# Designing a minibinder against an archaeal tRNA methyltransferase

This site on an archaeal tRNA (guanine(10)-N(2))-dimethyltransferase posed a problem of mixed chemistry. Nonpolar side chains and glycine-rich loops lay among polar and charged groups, many of them acidic. A binder had to cover the greasy parts while leaving the polar ones in touch with water or a suitable partner. Every structure and binding effect described here came from computation, and none was measured.

Target sequence: MKNKTRKLLLAAGENIELAKKEVRAVAEDSSEGEMLILKNRLIISGSKISYPERLGLVHEISKQVEKIDEPENCGAEYTIDGRYAVEARILEGDRDPKKVETGIGEALSNRKNSVDLDNPDTLIKAYVLEDEIILGRLEQEIDRGKFNQRKNQNRPFSSPVSLDPKLARTLVNLSGVKPGERLLDPFCGTGGILIEAGLCGVGVVGTDIDQEMVKGCRENLEQYGIINHDIRQESAEKAPEAFDKEFDAIVTDLPYGRSSKKTKDIVEKFMNSIEAYDCRKVIMWNKDTLDGRNPDFSIDVHSSLTRYIYIID

Starting binder, 67 residues in two helices: MDIDEIIEFLKYVMRQILKQYYVVQQAIDYSKPGSPSRKYYKRLADRLKRLFKRAKRLLERYKRRRR

Predicted structure:
Amino acid sequence: MKNKTRKLLLAAGENIELAKKEVRAVAEDSSEGEMLILKNRLIISGSKISYPERLGLVHEISKQVEKIDEPENCGAEYTIDGRYAVEARILEGDRDPKKVETGIGEALSNRKNSVDLDNPDTLIKAYVLEDEIILGRLEQEIDRGKFNQRKNQNRPFSSPVSLDPKLARTLVNLSGVKPGERLLDPFCGTGGILIEAGLCGVGVVGTDIDQEMVKGCRENLEQYGIINHDIRQESAEKAPEAFDKEFDAIVTDLPYGRSSKKTKDIVEKFMNSIEAYDCRKVIMWNKDTLDGRNPDFSIDVHSSLTRYIYIID
Amino acid sequence: MDIDEIIEFLKYVMRQILKQYYVVQQAIDYSKPGSPSRKYYKRLADRLKRLFKRAKRLLERYKRRRR
């Protein structure tokens, strides 16, 4: 389709289907029919991606410029002026990435351009699959190292059970919440989910029954410069009323207890309390059923534990 | 404008400030360290923080008057 711009998103980590769900949740037309195509770890979108820099499970985003079967066939419909470089990513098969890069670089060479590996004006990403090579012009790399900087051990107030920042960011994105909207975490703990939401320009509200967690959460939010927050000591089932029902999404990581009946009662009361609200809920838990629902996704996390993600509309 | 309308207007203003703040933070991240552009965007971010805090204080004041 010559007038449509396709975006190429390279999935990060082992959870490729979750990366696709994350991208779908922030795609402009995700509810109305633009398909996301998955080829190995390459996500292809016909829709604009809102706020691509906030994605937690994506390395980079490119604009698709050409599809070819061999490197020497490059350049039939795409030319470059100025300095350029080519980087190949072998997704399928056993092609030599240097030979692919050299072949594409030679095919794109003309009087108006030159290769510059250090300071290119244009970086071409060659995503190599079994039967084709998909070429993209790099638009943005996502700095995933910043997630490591926000890990639990680097926070002013830490907890041994803190959620990984990349996963917290993914849960925020799965909610579809936009900058300027509000997100409630009624089991906020030290604020892992709220930190990632706040860094996306989302107003954050949260509760925890432990006042030390509330104080720690506030300190963490202030450390990361999150300007719109309201954190209170309150039970989860009362959190919506505490914030006058003014929120656009609920995103939370439910408490897990071994065979504790008290934990089951807390979760049941919470689930009953949110049933009346139309906002999207993104809930993570260590159990594979929640209020009679099956999970939308499962992931393995630290210490051989499986986590389950529930997306409820 | 009555109190309820003022409250809704302040909420709207606060949402727009947060949207602008996010855009400005991305501009900071994209800019080169030490550049005049980065310094400009950082100053703009600080101004947006101050405007947000002022709007939040006003909102809380009007919410108290409504009660």

A script chose the changes. Each mutant was built on, and compared with, the best design so far, called the template.

1. Due to Y21H, the predicted interaction was greatly reinforced, and this mutant became the template. Tyr21, on the binder's first helix, had rested against Ile227 in a target loop, and histidine did the same. A smaller, more polar ring may have suited the edge of that nonpolar patch, but the contacts did not explain so large a gain.

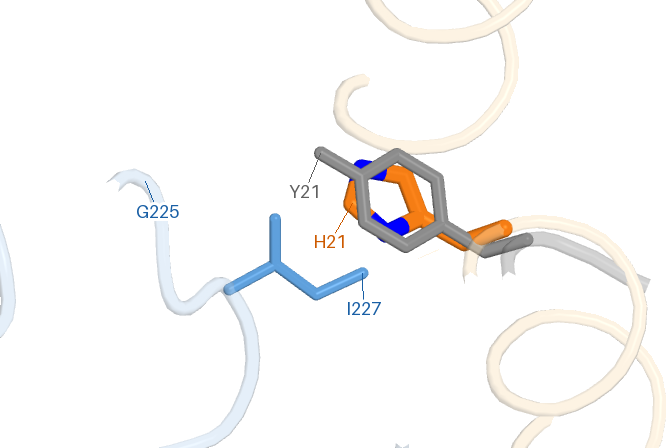
Y21H is shown with target Gly225 and Ile227, with the old side chain gray, the new one orange and target residues blue, as in all close-ups. Only one of the repeated predictions is pictured each time, with dashes for its possible hydrogen bonds; the text follows the consensus of the predictions, so the two can differ.

2. I'd call D29E, K39I and R54I together a predicted winner for binding, and all three were carried forward. On the first helix, Glu29 kept the salt bridge that Asp29 had made to target Lys146, now with a longer side chain. Positions 39 and 54, on the second helix, had no lasting target contact before or after. The extra reach or the removal of two positive charges might have helped, but no single change could be credited.

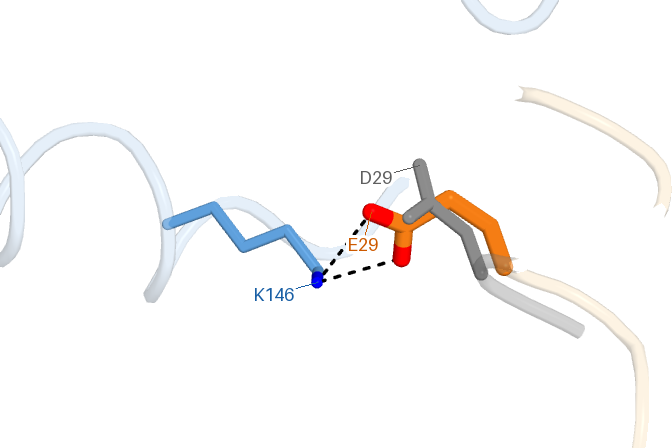
D29E is shown with target Lys146.

3. The binder bearing V13I was predicted to stick about as well as the template, which was retained. Neither valine nor the slightly larger isoleucine engaged the target from this first-helix position.

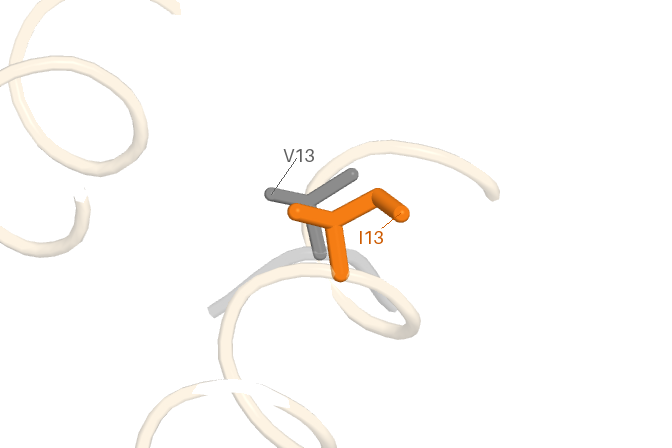
V13I is shown, with no target residue near enough to draw.

4. When F52W was introduced, the prediction was looser binding, and the change was dropped. Like Phe52, tryptophan lay against target Ile227 and Asn228 from the second helix. However, binder Lys56, a turn away, lost its hydrogen bond to the backbone of target His229. The larger ring found no new partners and may have crowded the neighboring interaction.

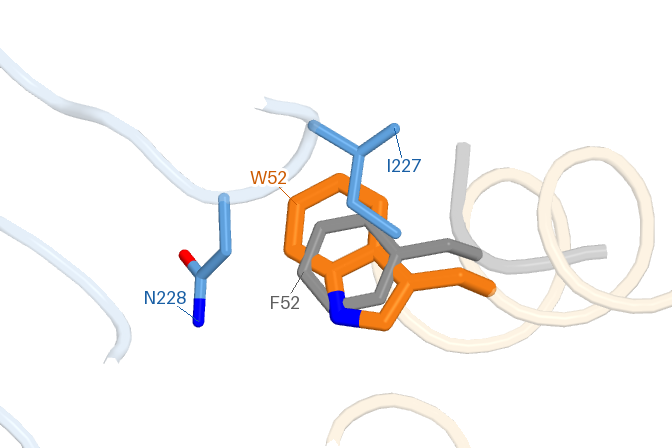
F52W is shown with target Ile227 and Asn228.

5. Given F9L, the binder was expected to bind much as before, so the template stood. This first-helix change traded an aromatic side chain for an aliphatic one, and neither made steady contact with the target.

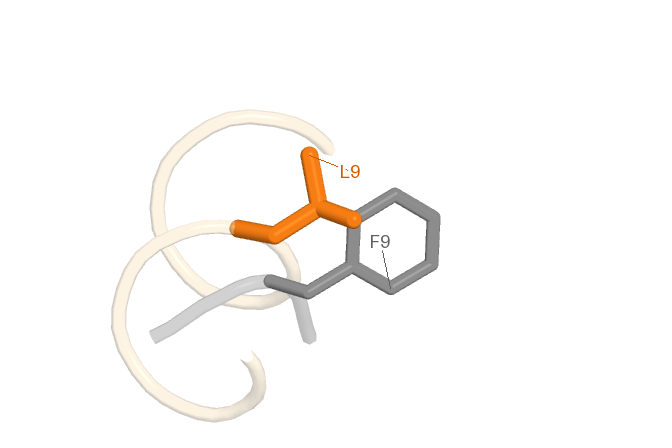
F9L is shown, with no target residue in drawing range.

6. With R57D, binding held steady in the model, and the change was not kept. Reversing a charge is chemically drastic, but this second-helix position had no stable target partner as either arginine or aspartate.

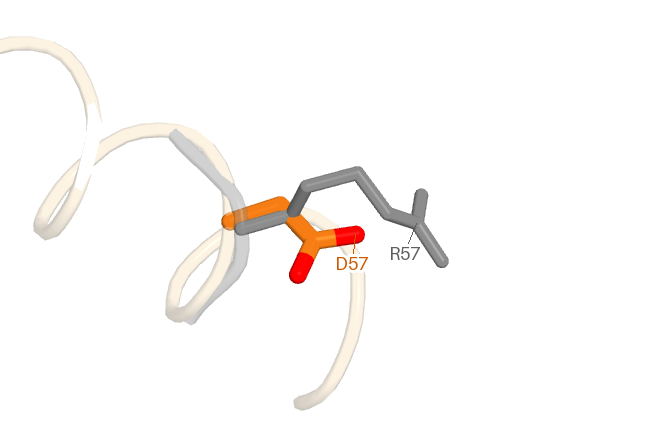
R57D is shown, with no target residue close enough to include.

7. Due to L18T, the computed interaction was strengthened, and this mutant became the template. Leu18, on the first helix, had touched target Gly180, Gly201, Val202, Ile227 and Asn228. Threonine kept only Asn228, but added a hydrogen bond to it. Elsewhere, binder Lys63 lost its salt bridge to target Glu246. Giving the asparagine's amide a polar partner apparently outweighed these losses, a reminder that broader contact is not always more favorable.

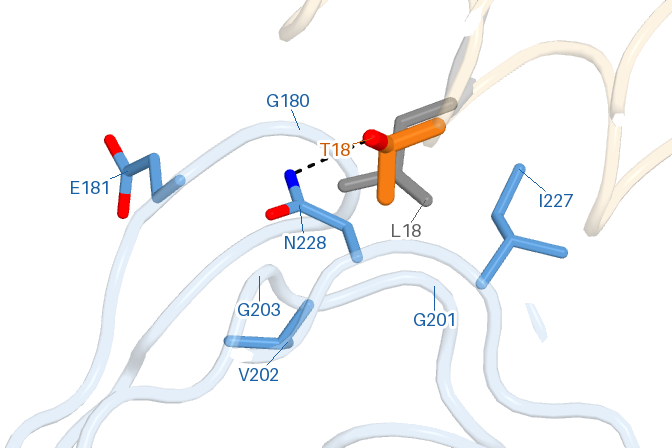
L18T is shown with target residues including Gly180, Gly201, Val202, Ile227 and Asn228.

8. I'd call R15K neutral for predicted binding, and the template kept its arginine. Arg15, on the first helix, had lain against target Gly180 and formed a salt bridge with Asp248. The shorter lysine kept only the Gly180 contact, while binder Lys19 also settled against that glycine. Either the salt bridge contributed little or the new packing made up for it.

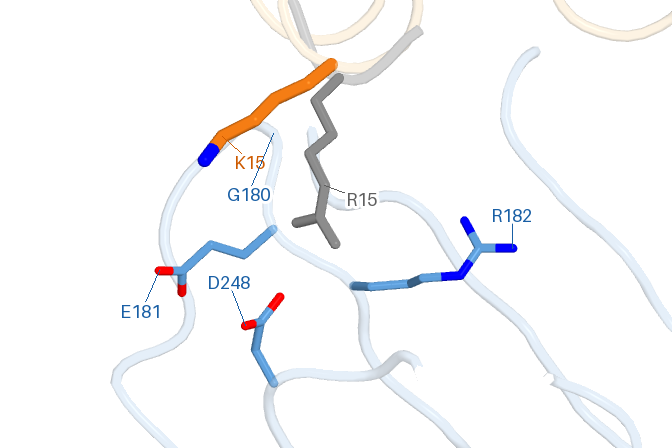
R15K is shown with target Gly180, Glu181, Arg182 and Asp248.

9. The binder bearing E29N held the target about as well as the template in the model, and Glu29 stayed. Its salt bridge to target Lys146 gave way to a glancing contact from the shorter, uncharged asparagine. This suggested that the ion pair was dispensable, perhaps because water competes well for exposed charges.

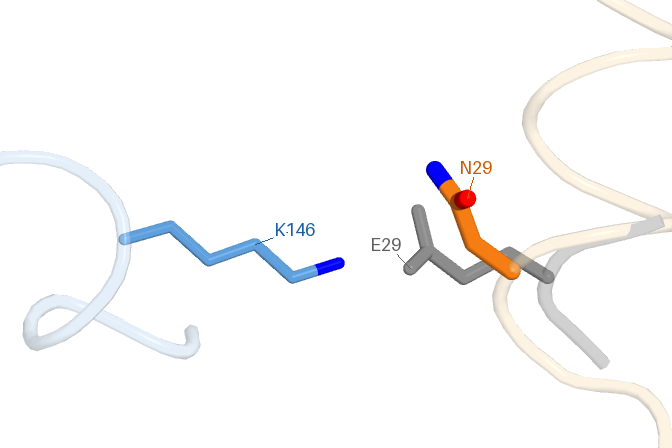
E29N is shown with target Lys146.

10. When S31T was introduced, predicted binding stayed level, and the template was unchanged. Threonine added a methyl group in the loop between the binder's helices, where neither residue had a persistent target contact.

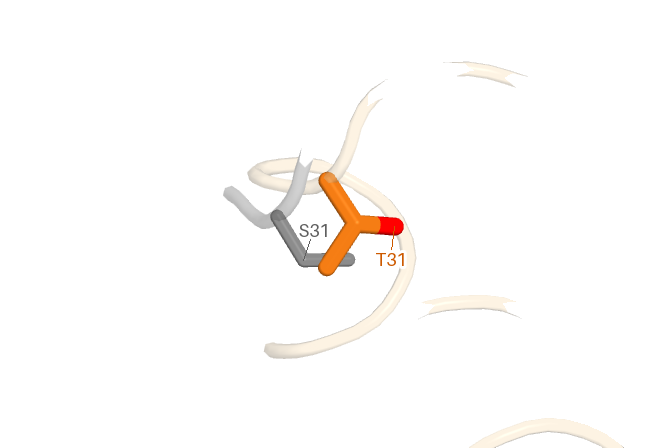
S31T is shown, with no target residue near enough to draw.

11. Given R15K, L51A and R61Y together, the binder was expected to bind about the same, and none was adopted. Lys15 again kept target Gly180 and lost Asp248, while binder Lys19 again reached Gly180. Positions 51 and 61, on the second helix, stayed clear of the interface. Binder Tyr22 also lost its contact with target Tyr51, at no evident net cost.

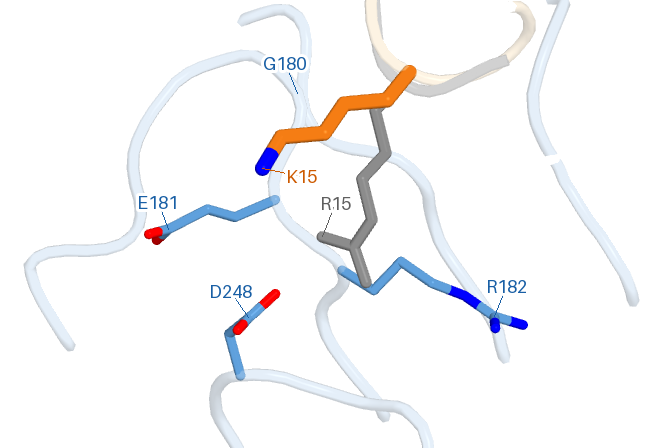
R15K is shown with target Gly180, Glu181, Arg182 and Asp248.

12. With T18F, Y22R and K56W, modelled binding dropped sharply, and the template was kept. Tyr22, on the first helix, had nestled among target Tyr51, Pro179, Leu199, Cys200 and Gly201 while hydrogen bonding to Glu53. Arginine retained only Leu199. Phe18 spread over target Gly201, Val202, Ile227 and Asn228 but could not make threonine's hydrogen bond. Trp56 leaned on target Asp230, giving up lysine's bond to the His229 backbone.

The binder also shifted on the target. Its His21 reached Gly225 and its Lys63 regained Glu246, but its Lys19 left Pro179 and its Tyr30 lost a hydrogen bond to Gln140. Losing the tyrosine's pocket was a plausible cause of the decline, although all three changes removed hydrogen bonds and their effects could not be separated.

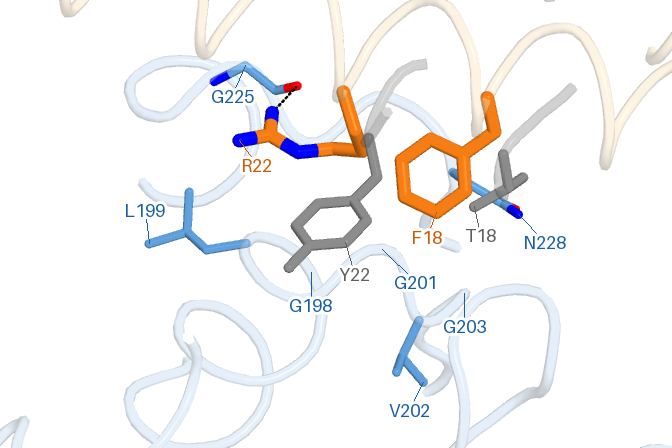
Y22R and T18F are shown with target residues including Leu199, Gly201, Val202 and Asn228.

13. With Q20A, the predicted interaction was undisturbed, and the change was set aside. Neither residue held on to the target from this first-helix position. Neighboring binder Lys19 gained contact with target Gly180, without apparent benefit.

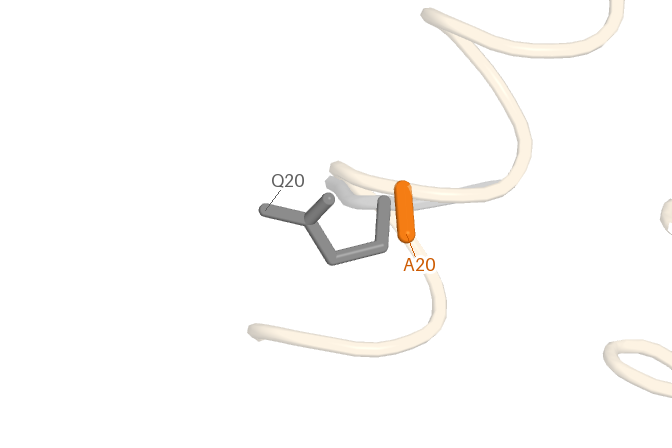
Q20A is shown, with no target residue in drawing range.

14. I'd call R66A neutral for computed binding, so the template remained. The change removed a positive charge at the end of the second helix, where neither arginine nor alanine had a steady target partner.

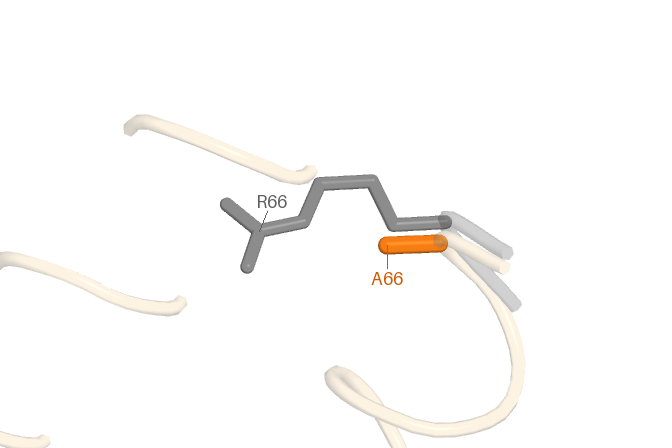
R66A is shown, with no target residue close enough to include.

15. The binder bearing R15K, Y22I and K49F was predicted to stick far worse than the template, and was discarded. No reliable bound arrangement emerged, so its contacts could not be read. R15K had been tolerated alone, which cast suspicion on the other two changes. Isoleucine lacked both the ring with which Tyr22 had filled its pocket and the hydroxyl for target Glu53. Phenylalanine replaced the flexible Lys49, which had lain against target Ile227 from the second helix. Either or both could have been responsible.

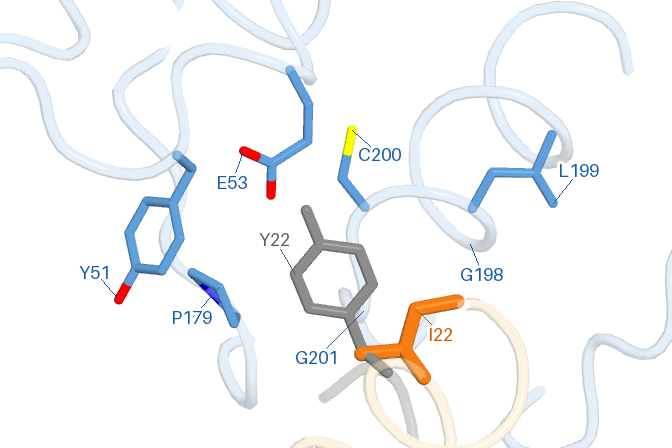
Y22I is shown with target residues including Tyr51, Glu53, Pro179, Leu199, Cys200 and Gly201.

The best design overall was mutant 7, carrying L18T, Y21H, D29E, K39I and R54I. Its predicted binding was far better than that of the starting binder, and its interface was modelled with confidence.

Final sequence: MDIDEIIEFLKYVMRQITKQHYVVQQAIEYSKPGSPSRIYYKRLADRLKRLFKIAKRLLERYKRRRR

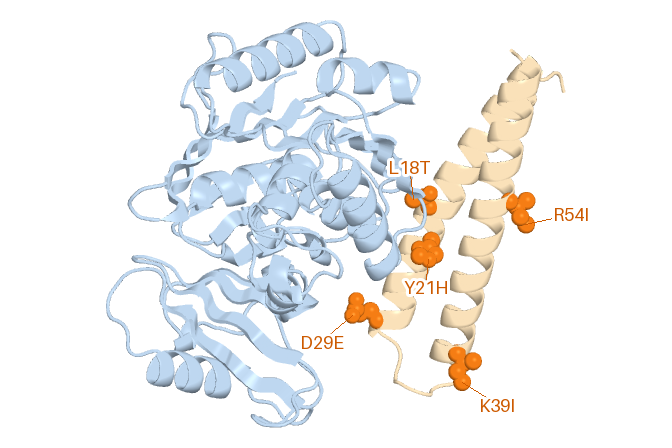
The final complex is shown with the target pale blue, the binder pale orange and side chains that differ from the start as orange spheres.

Taken together, the predictions favored modestly sized side chains around target Ile227 and Asn228: histidine at binder position 21, a small hydrogen-bonding threonine at 18, and phenylalanine rather than tryptophan at 52. They also supported keeping Tyr22, with its ring among target Pro179, Leu199 and Cys200 and its hydroxyl on Glu53. Both mutants lacking it fared far worse, though each carried other changes. The same caveat applied to keeping Lys49 against target Ile227 and Lys56 on the His229 backbone.

The salt bridges from binder positions 15 and 29 looked negotiable, those from Lys11 and Lys63 were never directly tested, and single changes away from the interface made little predicted difference. The predictions argued mainly against adding bulk beside target Ile227 and Asn228, and against combinations that gave up Tyr22 or the nearby hydrogen bonds.